Engineer: My starting design is a 68-residue minibinder against a GerMN domain-containing protein from Actinomycetes.

Target: MSARWVRATAVALALAAGALTSGCGVGPSGVEDGGEAPTGLAGGPTLYFVDDGGRLRPDTRDTGRLGTVLGAIQLLMADVDPTEAGLHSEIPPTTTRTVVEDAGDYVTIYLPLRSAEISPVGMDQIICTAAAVVAASGRGVADVAIAVRPTHGDVVTRPCPVVG

Starting binder: QRERERQRERNYQEALRLIQENAEEDDEEFSLENQLRHFFAYMGLPSSEVPRNAERYDSFADFIEAFQ

In silico complex, binder last:
């Protein structure tokens, strides 16, 4: 790398070197930039819904920014329709807001539901939606403890089966 | 200032409703700590204070009486 651009373009041909450098687009953005590649941060959070086979399916929302774990969970638990047909949520509707404590290396999701009110796959929807935000934010999913705390019943700390 | 006070009151009433309406007849020690963790989260109070309060009070009702 060093020999190629330093000497060939320098310019032993002063006038030609200027034209060659501009014609190549070699600048800091040319070969290593991620500017031409799409990024997940531009689209929005990925929510997890359930198909007819009981499998978790991603649904990336176009909100314009990733947002917070709280924001993604609020979208998931709102009465929002999945983008793809044949998907559903197993999280019962509630009018009480969810609260999330995101301390960076741990995330606690305070559900306004008893453990008995939500199916295991409904719990996985919450866990995986939170994990997807963590991953997209540049945190290693294995480095962040995600806990879901219902109003009654055991705290759920199992990893997302489909993220990371 | 008045909006912050109204929001605190709404959070308080929401937390009380959530905890009391979802309370079960089981009185396990996890129940009190979990009730306090939800209350503190909904009030924006530090979760680090939960263990001390869980040790100090016998029930969520006792905590709430002292909190007011």
């Amino acid at each position: 790398m060093s020999a190629r651009w330093v000497r060939a373009t320098a310019v032993a041909l002063a006038l030609a070197a200027g034209a060659l450098t501009s014609g190549c687009g070699v600048g800091p953005s040319g070969v290593e930039d991620g500017g031409e590649a799409p990024t997940g941060l531009a689209g929005g959070p990925t929510l997890y819904f359930v198909d007819d086979g009981g499998r978790l399916r991603p649904d990336t929302r176009d909100t314009g920014r990733l947002g917070t774990v709280l924001g993604a969970i609020q979208l998931l638990m709102a009465d929002v329709d999945p983008t793809e047909a044949g998907l559903h949520s197993e999280i019962p509707p509630t009018t009480t807001r969810t609260v999330v404590e995101d301390a960076g290396d741990y995330v606690t999701i305070y559900l306004p539901l008893r453990s008995a009110e939500i199916s295991p796959v409904g719990m996985d929807q919450i866990i995986c939606t939170a994990a997807a935000v963590v991953a997209a934010s540049g945190r290693g999913v294995a480095d962040v403890a995600i806990a879901v705390r219902p109003t009654h019943g055991d705290v759920v700390t199992r990893p997302c089966p489909v993220v990371g | 200032q008045r909006e912050r006070e109204r929001q605190r009151e709404r959070n308080y009433q929401e937390a009380l409703r959530l905890i009391q309406e979802n309370a079960e007849e089981d009185d396990e020690e996890f129940s009190l700590e979990n009730q306090l963790r939800h209350f503190f989260a909904y009030m924006g109070l530090p979760s680090s204070e939960v263990p001390r309060n869980a040790e100090r009070y016998d029930s969520f009702a006792d905590f709430i009486e002292a909190f007011q």

How does it sit?

Analyst: The structures are computed, so every binding effect is a prediction too, not a measurement. On binder helix 1, Asn11 and Glu14 engage target Arg97, and Glu24 pairs with target Arg114. On helix 2, Asn34 and His38 meet the target's Arg149 to Thr151 stretch, Ala41 rests against target Tyr110, and Tyr42 covers target Thr96, Arg97 and Val99. Ser47 on helix 3 hydrogen-bonds to target Glu101. Any residue numbered above 68 is the target's.

Engineer: Is the Glu24→Asp + Tyr42→Asp mutant going to bind the target worse?

Analyst: Yes, far worse in the prediction, with no reliable pose. Aspartate shortens the side chain that reaches Arg114 and replaces the ring lying on Thr96, Arg97 and Val99 with a small charge. Either could be costly.

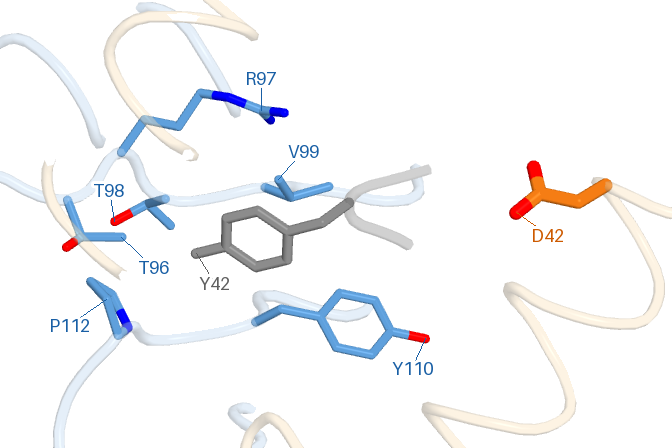
Tyr42→Asp overlaid on the earlier pose near target Arg97 and Val99, with the old side chain gray, the new one orange and target residues blue. Only one of the repeated predictions is pictured each time, with dashes for its possible hydrogen bonds; the text follows the consensus of the predictions, so the two can differ.

Engineer: Is Glu24→Tyr + His38→Glu + Tyr42→Gly worth synthesizing for tighter binding?

Analyst: No, it is predicted to bind far worse and finds no dependable placement. It removes the acid facing Arg114 and two interface rings, including the histidine against Tyr110. Glycine may also loosen helix 2.

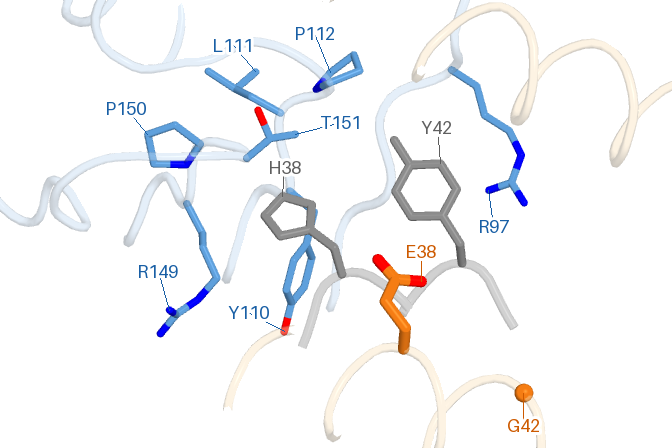
Tyr42→Gly + His38→Glu overlaid on the earlier pose near target Arg97, Tyr110 and Arg149.

Engineer: Would Glu14→Asn + Glu24→Trp + Asn34→Phe be preferred over the running best?

Analyst: No, the starting design is expected to bind far better, and this mutant's pose is uncertain. The acids pairing with Arg97 and Arg114 disappear, and phenylalanine's side chain cannot reproduce Asn34's hydrogen bonds.

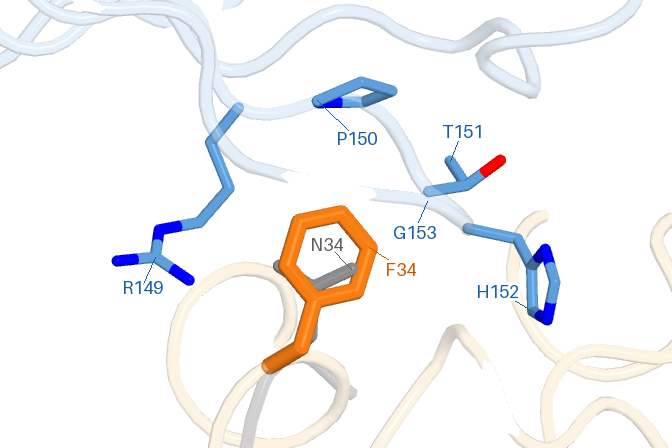
Asn34→Phe overlaid on the earlier pose near target Arg149, Pro150 and Thr151.

Engineer: Is binding enhanced by Ala41→Leu?

Analyst: No, predicted binding is greatly diminished, with no convincing pose. Alanine's methyl group lies against target Tyr110. I infer that helix 2 sits too close there to accommodate leucine, however hydrophobic it is.

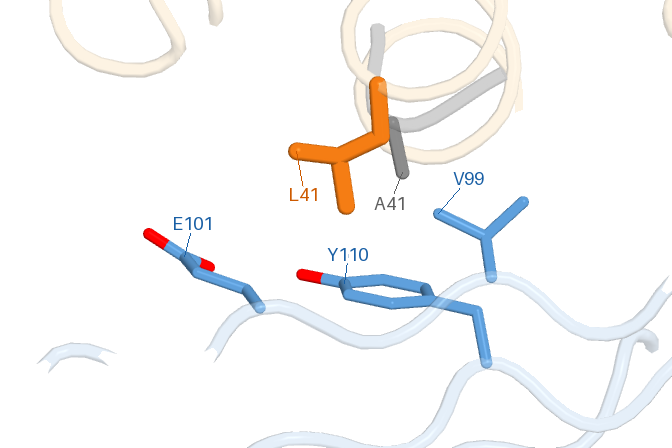
Ala41→Leu beside target Val99, Glu101 and Tyr110.

Engineer: Is Glu14→Asn + Tyr42→Ala going to bind worse?

Analyst: Yes, far worse as modelled, and it cannot be placed reliably. Both original residues hold Arg97, glutamate through a salt bridge and tyrosine through packing and hydrogen bonds. Replacing both probably undermines that anchor.

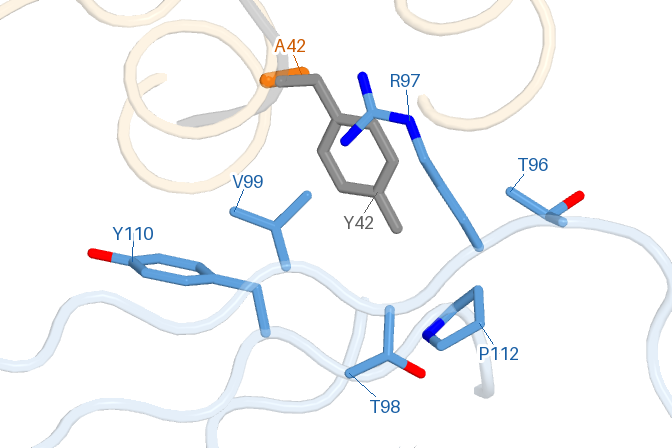
Tyr42→Ala overlaid on the earlier pose near target Thr96, Arg97 and Val99.

Engineer: Is Glu14→Leu + Asn34→Gly worth synthesizing?

Analyst: No, computed binding is far worse and the pose is unresolved. Leucine offers Arg97 no opposite charge, while glycine has no side chain to reach Arg149 and favors helices poorly. Their effects cannot be separated here.

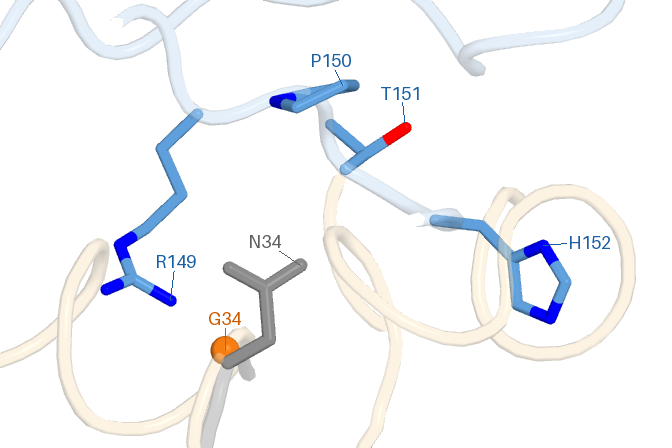
Asn34→Gly overlaid on the earlier pose near target Arg149, Pro150 and Thr151.

Engineer: Would Asn22→Trp be preferred over the running best?

Analyst: Yes, it is predicted to bind better and becomes the running best. On helix 1, asparagine touches Arg114 and Thr151, whereas tryptophan lies against Pro112 and Thr151. Aromatic rings pack well on proline, which may explain the gain. The binder also shifts: Ser47 gains a hydrogen bond to target Tyr106, while Glu14 and Leu18 lose some packing.

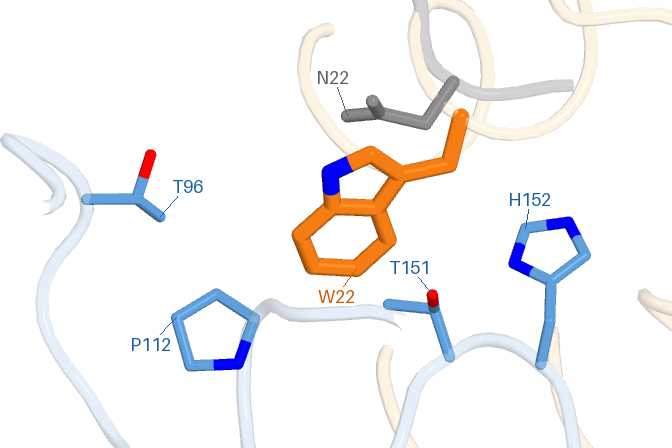
Asn22→Trp near target Pro112 and Thr151, with the old binder overlaid on the new pose.

Engineer: Is binding enhanced by Asn34→Ile?

Analyst: No, modelled binding drops sharply, leaving no trustworthy pose. Asn34 hydrogen-bonds to Arg149 and the backbone of Pro150 and Thr151. Isoleucine's nonpolar side chain cannot, which suggests this arrangement depends on those bonds.

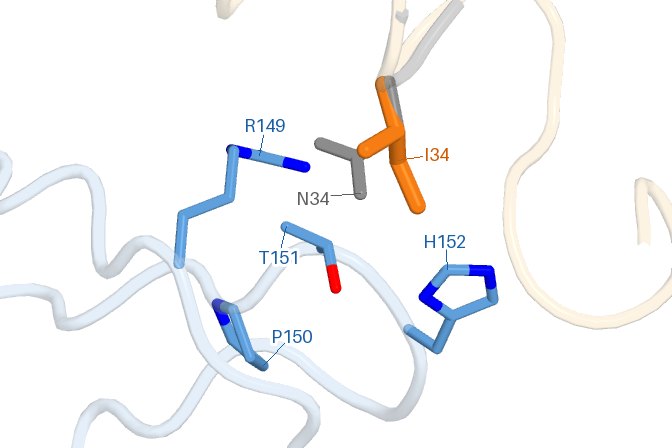
Asn34→Ile overlaid on the earlier pose near target Arg149, Pro150 and Thr151.

Engineer: Is Asn11→His going to bind worse?

Analyst: Yes, it is expected to bind far worse, with no settled placement. Asn11 hydrogen-bonds to Arg97. Histidine is polar too, but its bulkier ring may not match the amide's geometry.

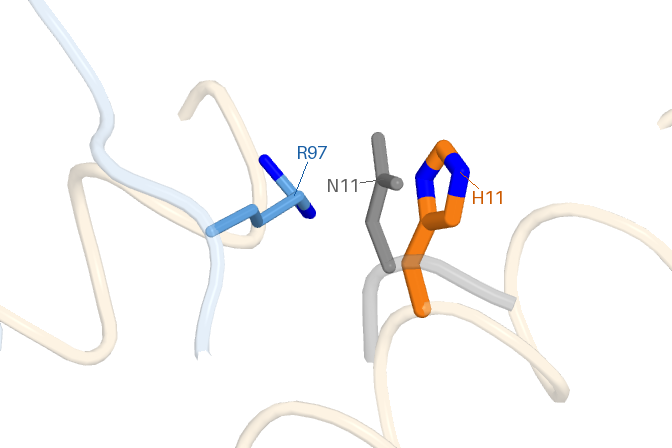
Asn11→His beside target Arg97.

Engineer: Is Glu14→Asp + Trp22→Ala + His38→Trp worth synthesizing?

Analyst: Yes, likely: predicted binding improves, and all three replacements carry forward. His38 touches Tyr110, Arg149 and Thr151, while Trp38 spreads across Tyr110, Leu111, Pro112, Pro150 and Thr151. Asp14 keeps the Arg97 salt bridge, and Ala22's backbone hydrogen-bonds to His152. As the pose moves, binder Glu29 bonds to Gly153's backbone and Asn34 loses its bond to Thr151. Trp38 plausibly takes over Pro112 from Trp22, though its contribution is not isolated.

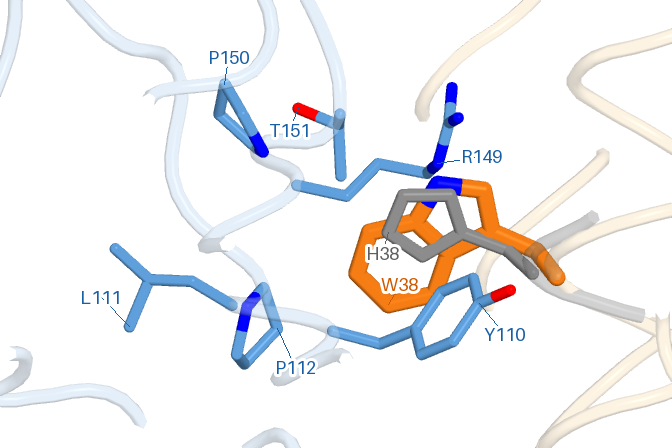
His38→Trp beside target Tyr110, Leu111, Pro112 and Pro150.

Engineer: Would Leu18→Val + Glu29→Trp be preferred over the running best?

Analyst: No, predicted binding is about equal, so neither replacement stays. Leucine and valine both only graze Thr96 and Pro112. In the binder's loop, Trp29 exchanges the Gly153 bond for one to Thr151's backbone and leans on His152. Gains and losses in the shifted pose may cancel.

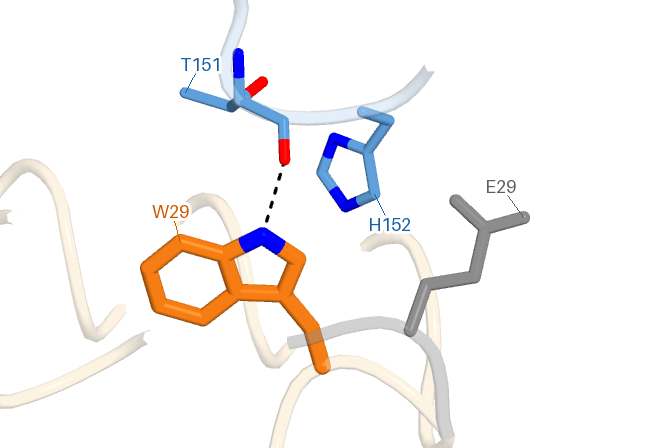
Glu29→Trp near target Thr151 and His152, with the old binder overlaid on the new pose.

Engineer: Is binding enhanced by Asp14→Ile + Arg37→Asn + Tyr42→Trp?

Analyst: No, computed binding is greatly diminished, without a credible pose. Removing Arg37 should ease repulsion from target Arg149, but losing the Arg97 salt bridge and enlarging the ring against Val99 may outweigh any relief.

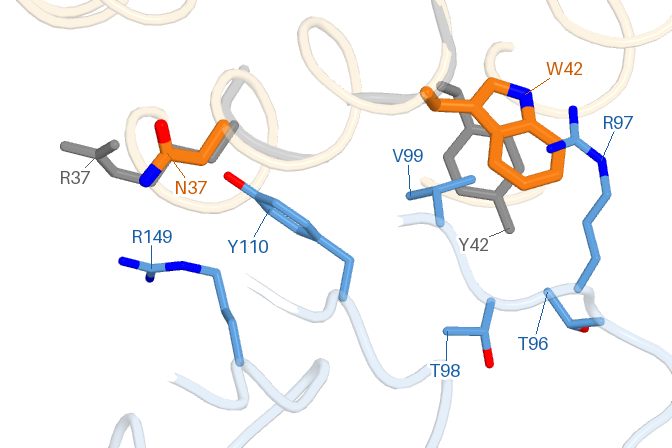
Tyr42→Trp + Arg37→Asn overlaid on the earlier pose near target Arg97, Val99 and Arg149.

Engineer: Is Glu25→Asp + Phe30→Ile + Asn34→Lys going to bind worse?

Analyst: Yes, far worse by prediction. In the loop, Asp25 preserves the Arg114 salt bridge, but Ile30 loses phenylalanine's packing on Thr151. Lys34, like the asparagine by now, only brushes the target. The binder shifts, and Arg97 loses Asp14's salt bridge and Tyr42's packing, so the damage may spread beyond the replaced positions.

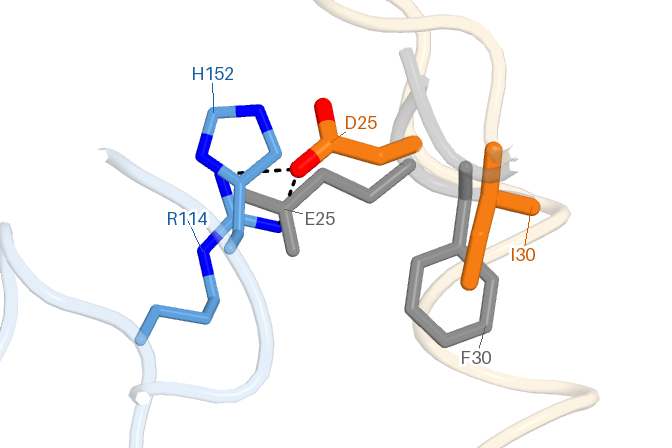
Glu25→Asp + Phe30→Ile near target Arg114 and His152, with the old binder overlaid on the new pose.

Engineer: Is Glu25→Asn + Trp38→Lys worth synthesizing?

Analyst: No, it is expected to bind far worse, and its placement is unclear. Asparagine removes a charge paired with Arg114. Lysine substitutes a flexible, charged chain for the broad ring, probably a poor match for the largely nonpolar patch around Pro112.

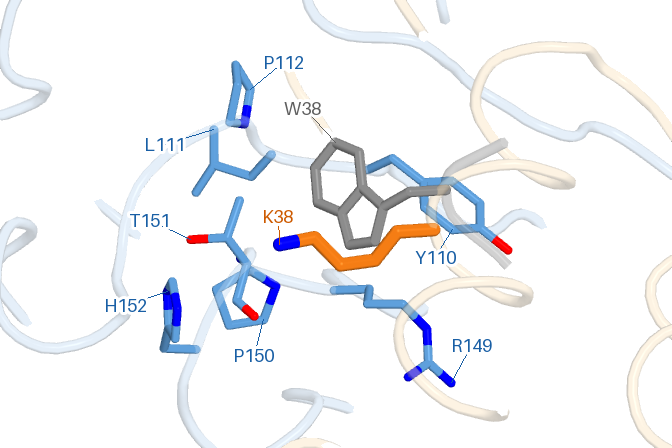
Trp38→Lys overlaid on the earlier pose near target Tyr110, Pro112 and Pro150.

Engineer: Would Asp26→Pro + Glu29→Asp be preferred over the running best?

Analyst: Yes, modelled binding is better, and both replacements carry forward. Their own contacts do not explain it: Pro26 gives up a glancing touch on His152, and Asp29 trades the Gly153 bond for a similarly faint one. However, in the shifted pose, binder Glu28 forms a salt bridge with Arg114, and both Glu28 and Phe30 settle against His152. The pair may help by reshaping the loop.

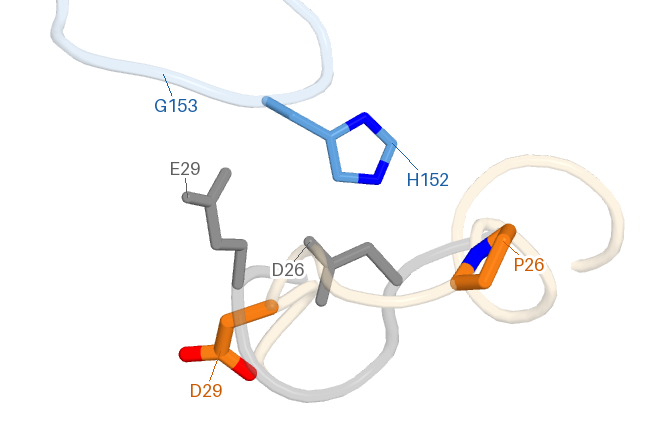
Glu29→Asp + Asp26→Pro beside target His152 and Gly153.

Engineer: Is binding enhanced by Asn11→Trp + Glu25→Gln + Asn34→Gln?

Analyst: No, predicted binding falls steeply. Trp11 rests on Arg97 without asparagine's hydrogen bond, and Gln25 still touches His152 but loses the Arg114 salt bridge. Position 34 remains marginal. Packing alone seems a poor substitute for polar bonds to these arginines.

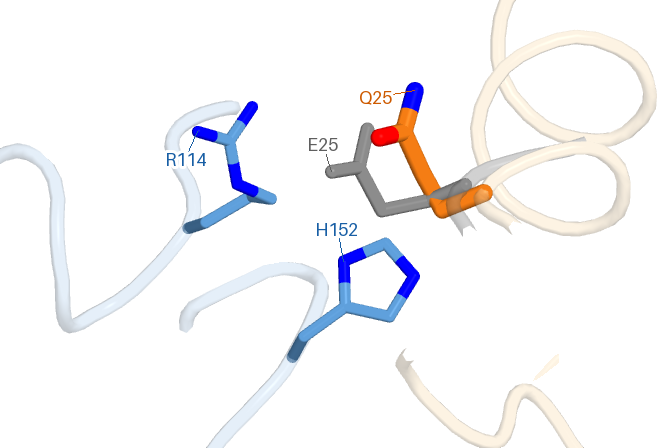
Glu25→Gln near target Arg114 and His152, with the old binder overlaid on the new pose.

Engineer: Is Glu28→His + Trp38→Met going to bind worse?

Analyst: Yes, far worse as computed. His28 keeps the His152 contact but drops the Arg114 salt bridge, and methionine reaches only Thr151 of the patch tryptophan covers. The pose also moves, separating Asp14's charge from Arg97. Any of these losses could contribute.

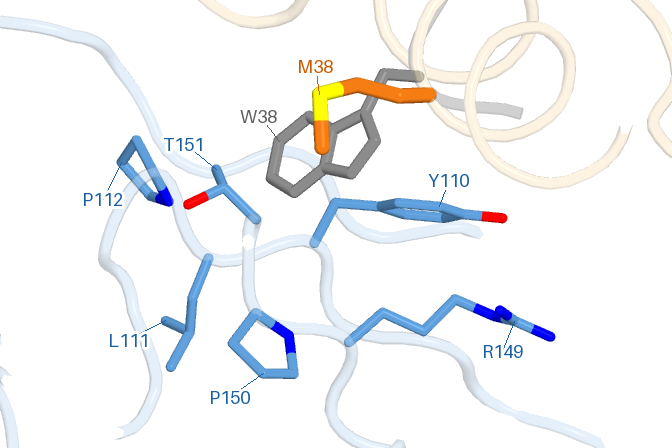
Trp38→Met beside target Tyr110, Pro112 and Thr151.

Engineer: Is Glu28→Asp worth synthesizing?

Analyst: No, it is predicted to bind worse. Glutamate reaches Arg114 and His152, whereas aspartate makes no lasting contact, and Phe30 also slips off His152. The charge is unchanged, so side-chain length appears to matter.

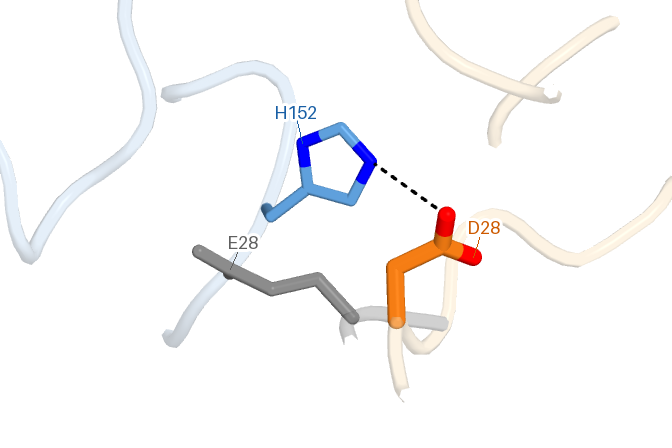
Glu28→Asp near target His152, with the old binder overlaid on the new pose.

Engineer: Which design is best overall?

Analyst: The one carrying Glu14→Asp + Asn22→Ala + Asp26→Pro + Glu29→Asp + His38→Trp. It is predicted to bind far better than the start, with a confidently modelled interface.

Final binder: QRERERQRERNYQDALRLIQEAAEEPDEDFSLENQLRWFFAYMGLPSSEVPRNAERYDSFADFIEAFQ

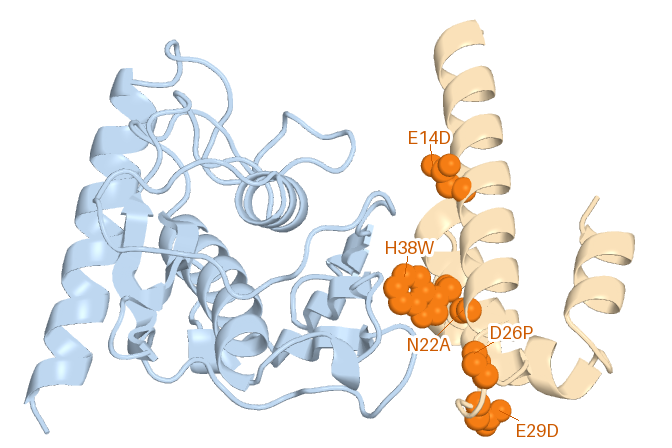
The final complex, with the target pale blue, the binder pale orange and side chains that differ from the start as orange spheres.

Engineer: What does this target want from a binder?

Analyst: The predictions favor an aromatic center flanked by polar partners for two target arginines. On helix 2, Trp38 covers the patch around Tyr110, Pro112 and Pro150, small Ala41 fits against Tyr110, and Tyr42 lies on Arg97 and Val99. Arg97 also takes an amide at binder position 11 and an acid at 14. Arg114 pairs with glutamates at 25 and 28, in a loop where Pro26 and Asp29 may help present Glu28 and Phe30 to His152.

They disfavor leucine at 41, histidine at 11 and a shorter acid at 28, as well as isoleucine at 34 while asparagine's hydrogen bonds are in use. Replacing Tyr42 or Trp38, or neutralizing the acids facing those arginines, also looks harmful, though that evidence comes only from combined replacements.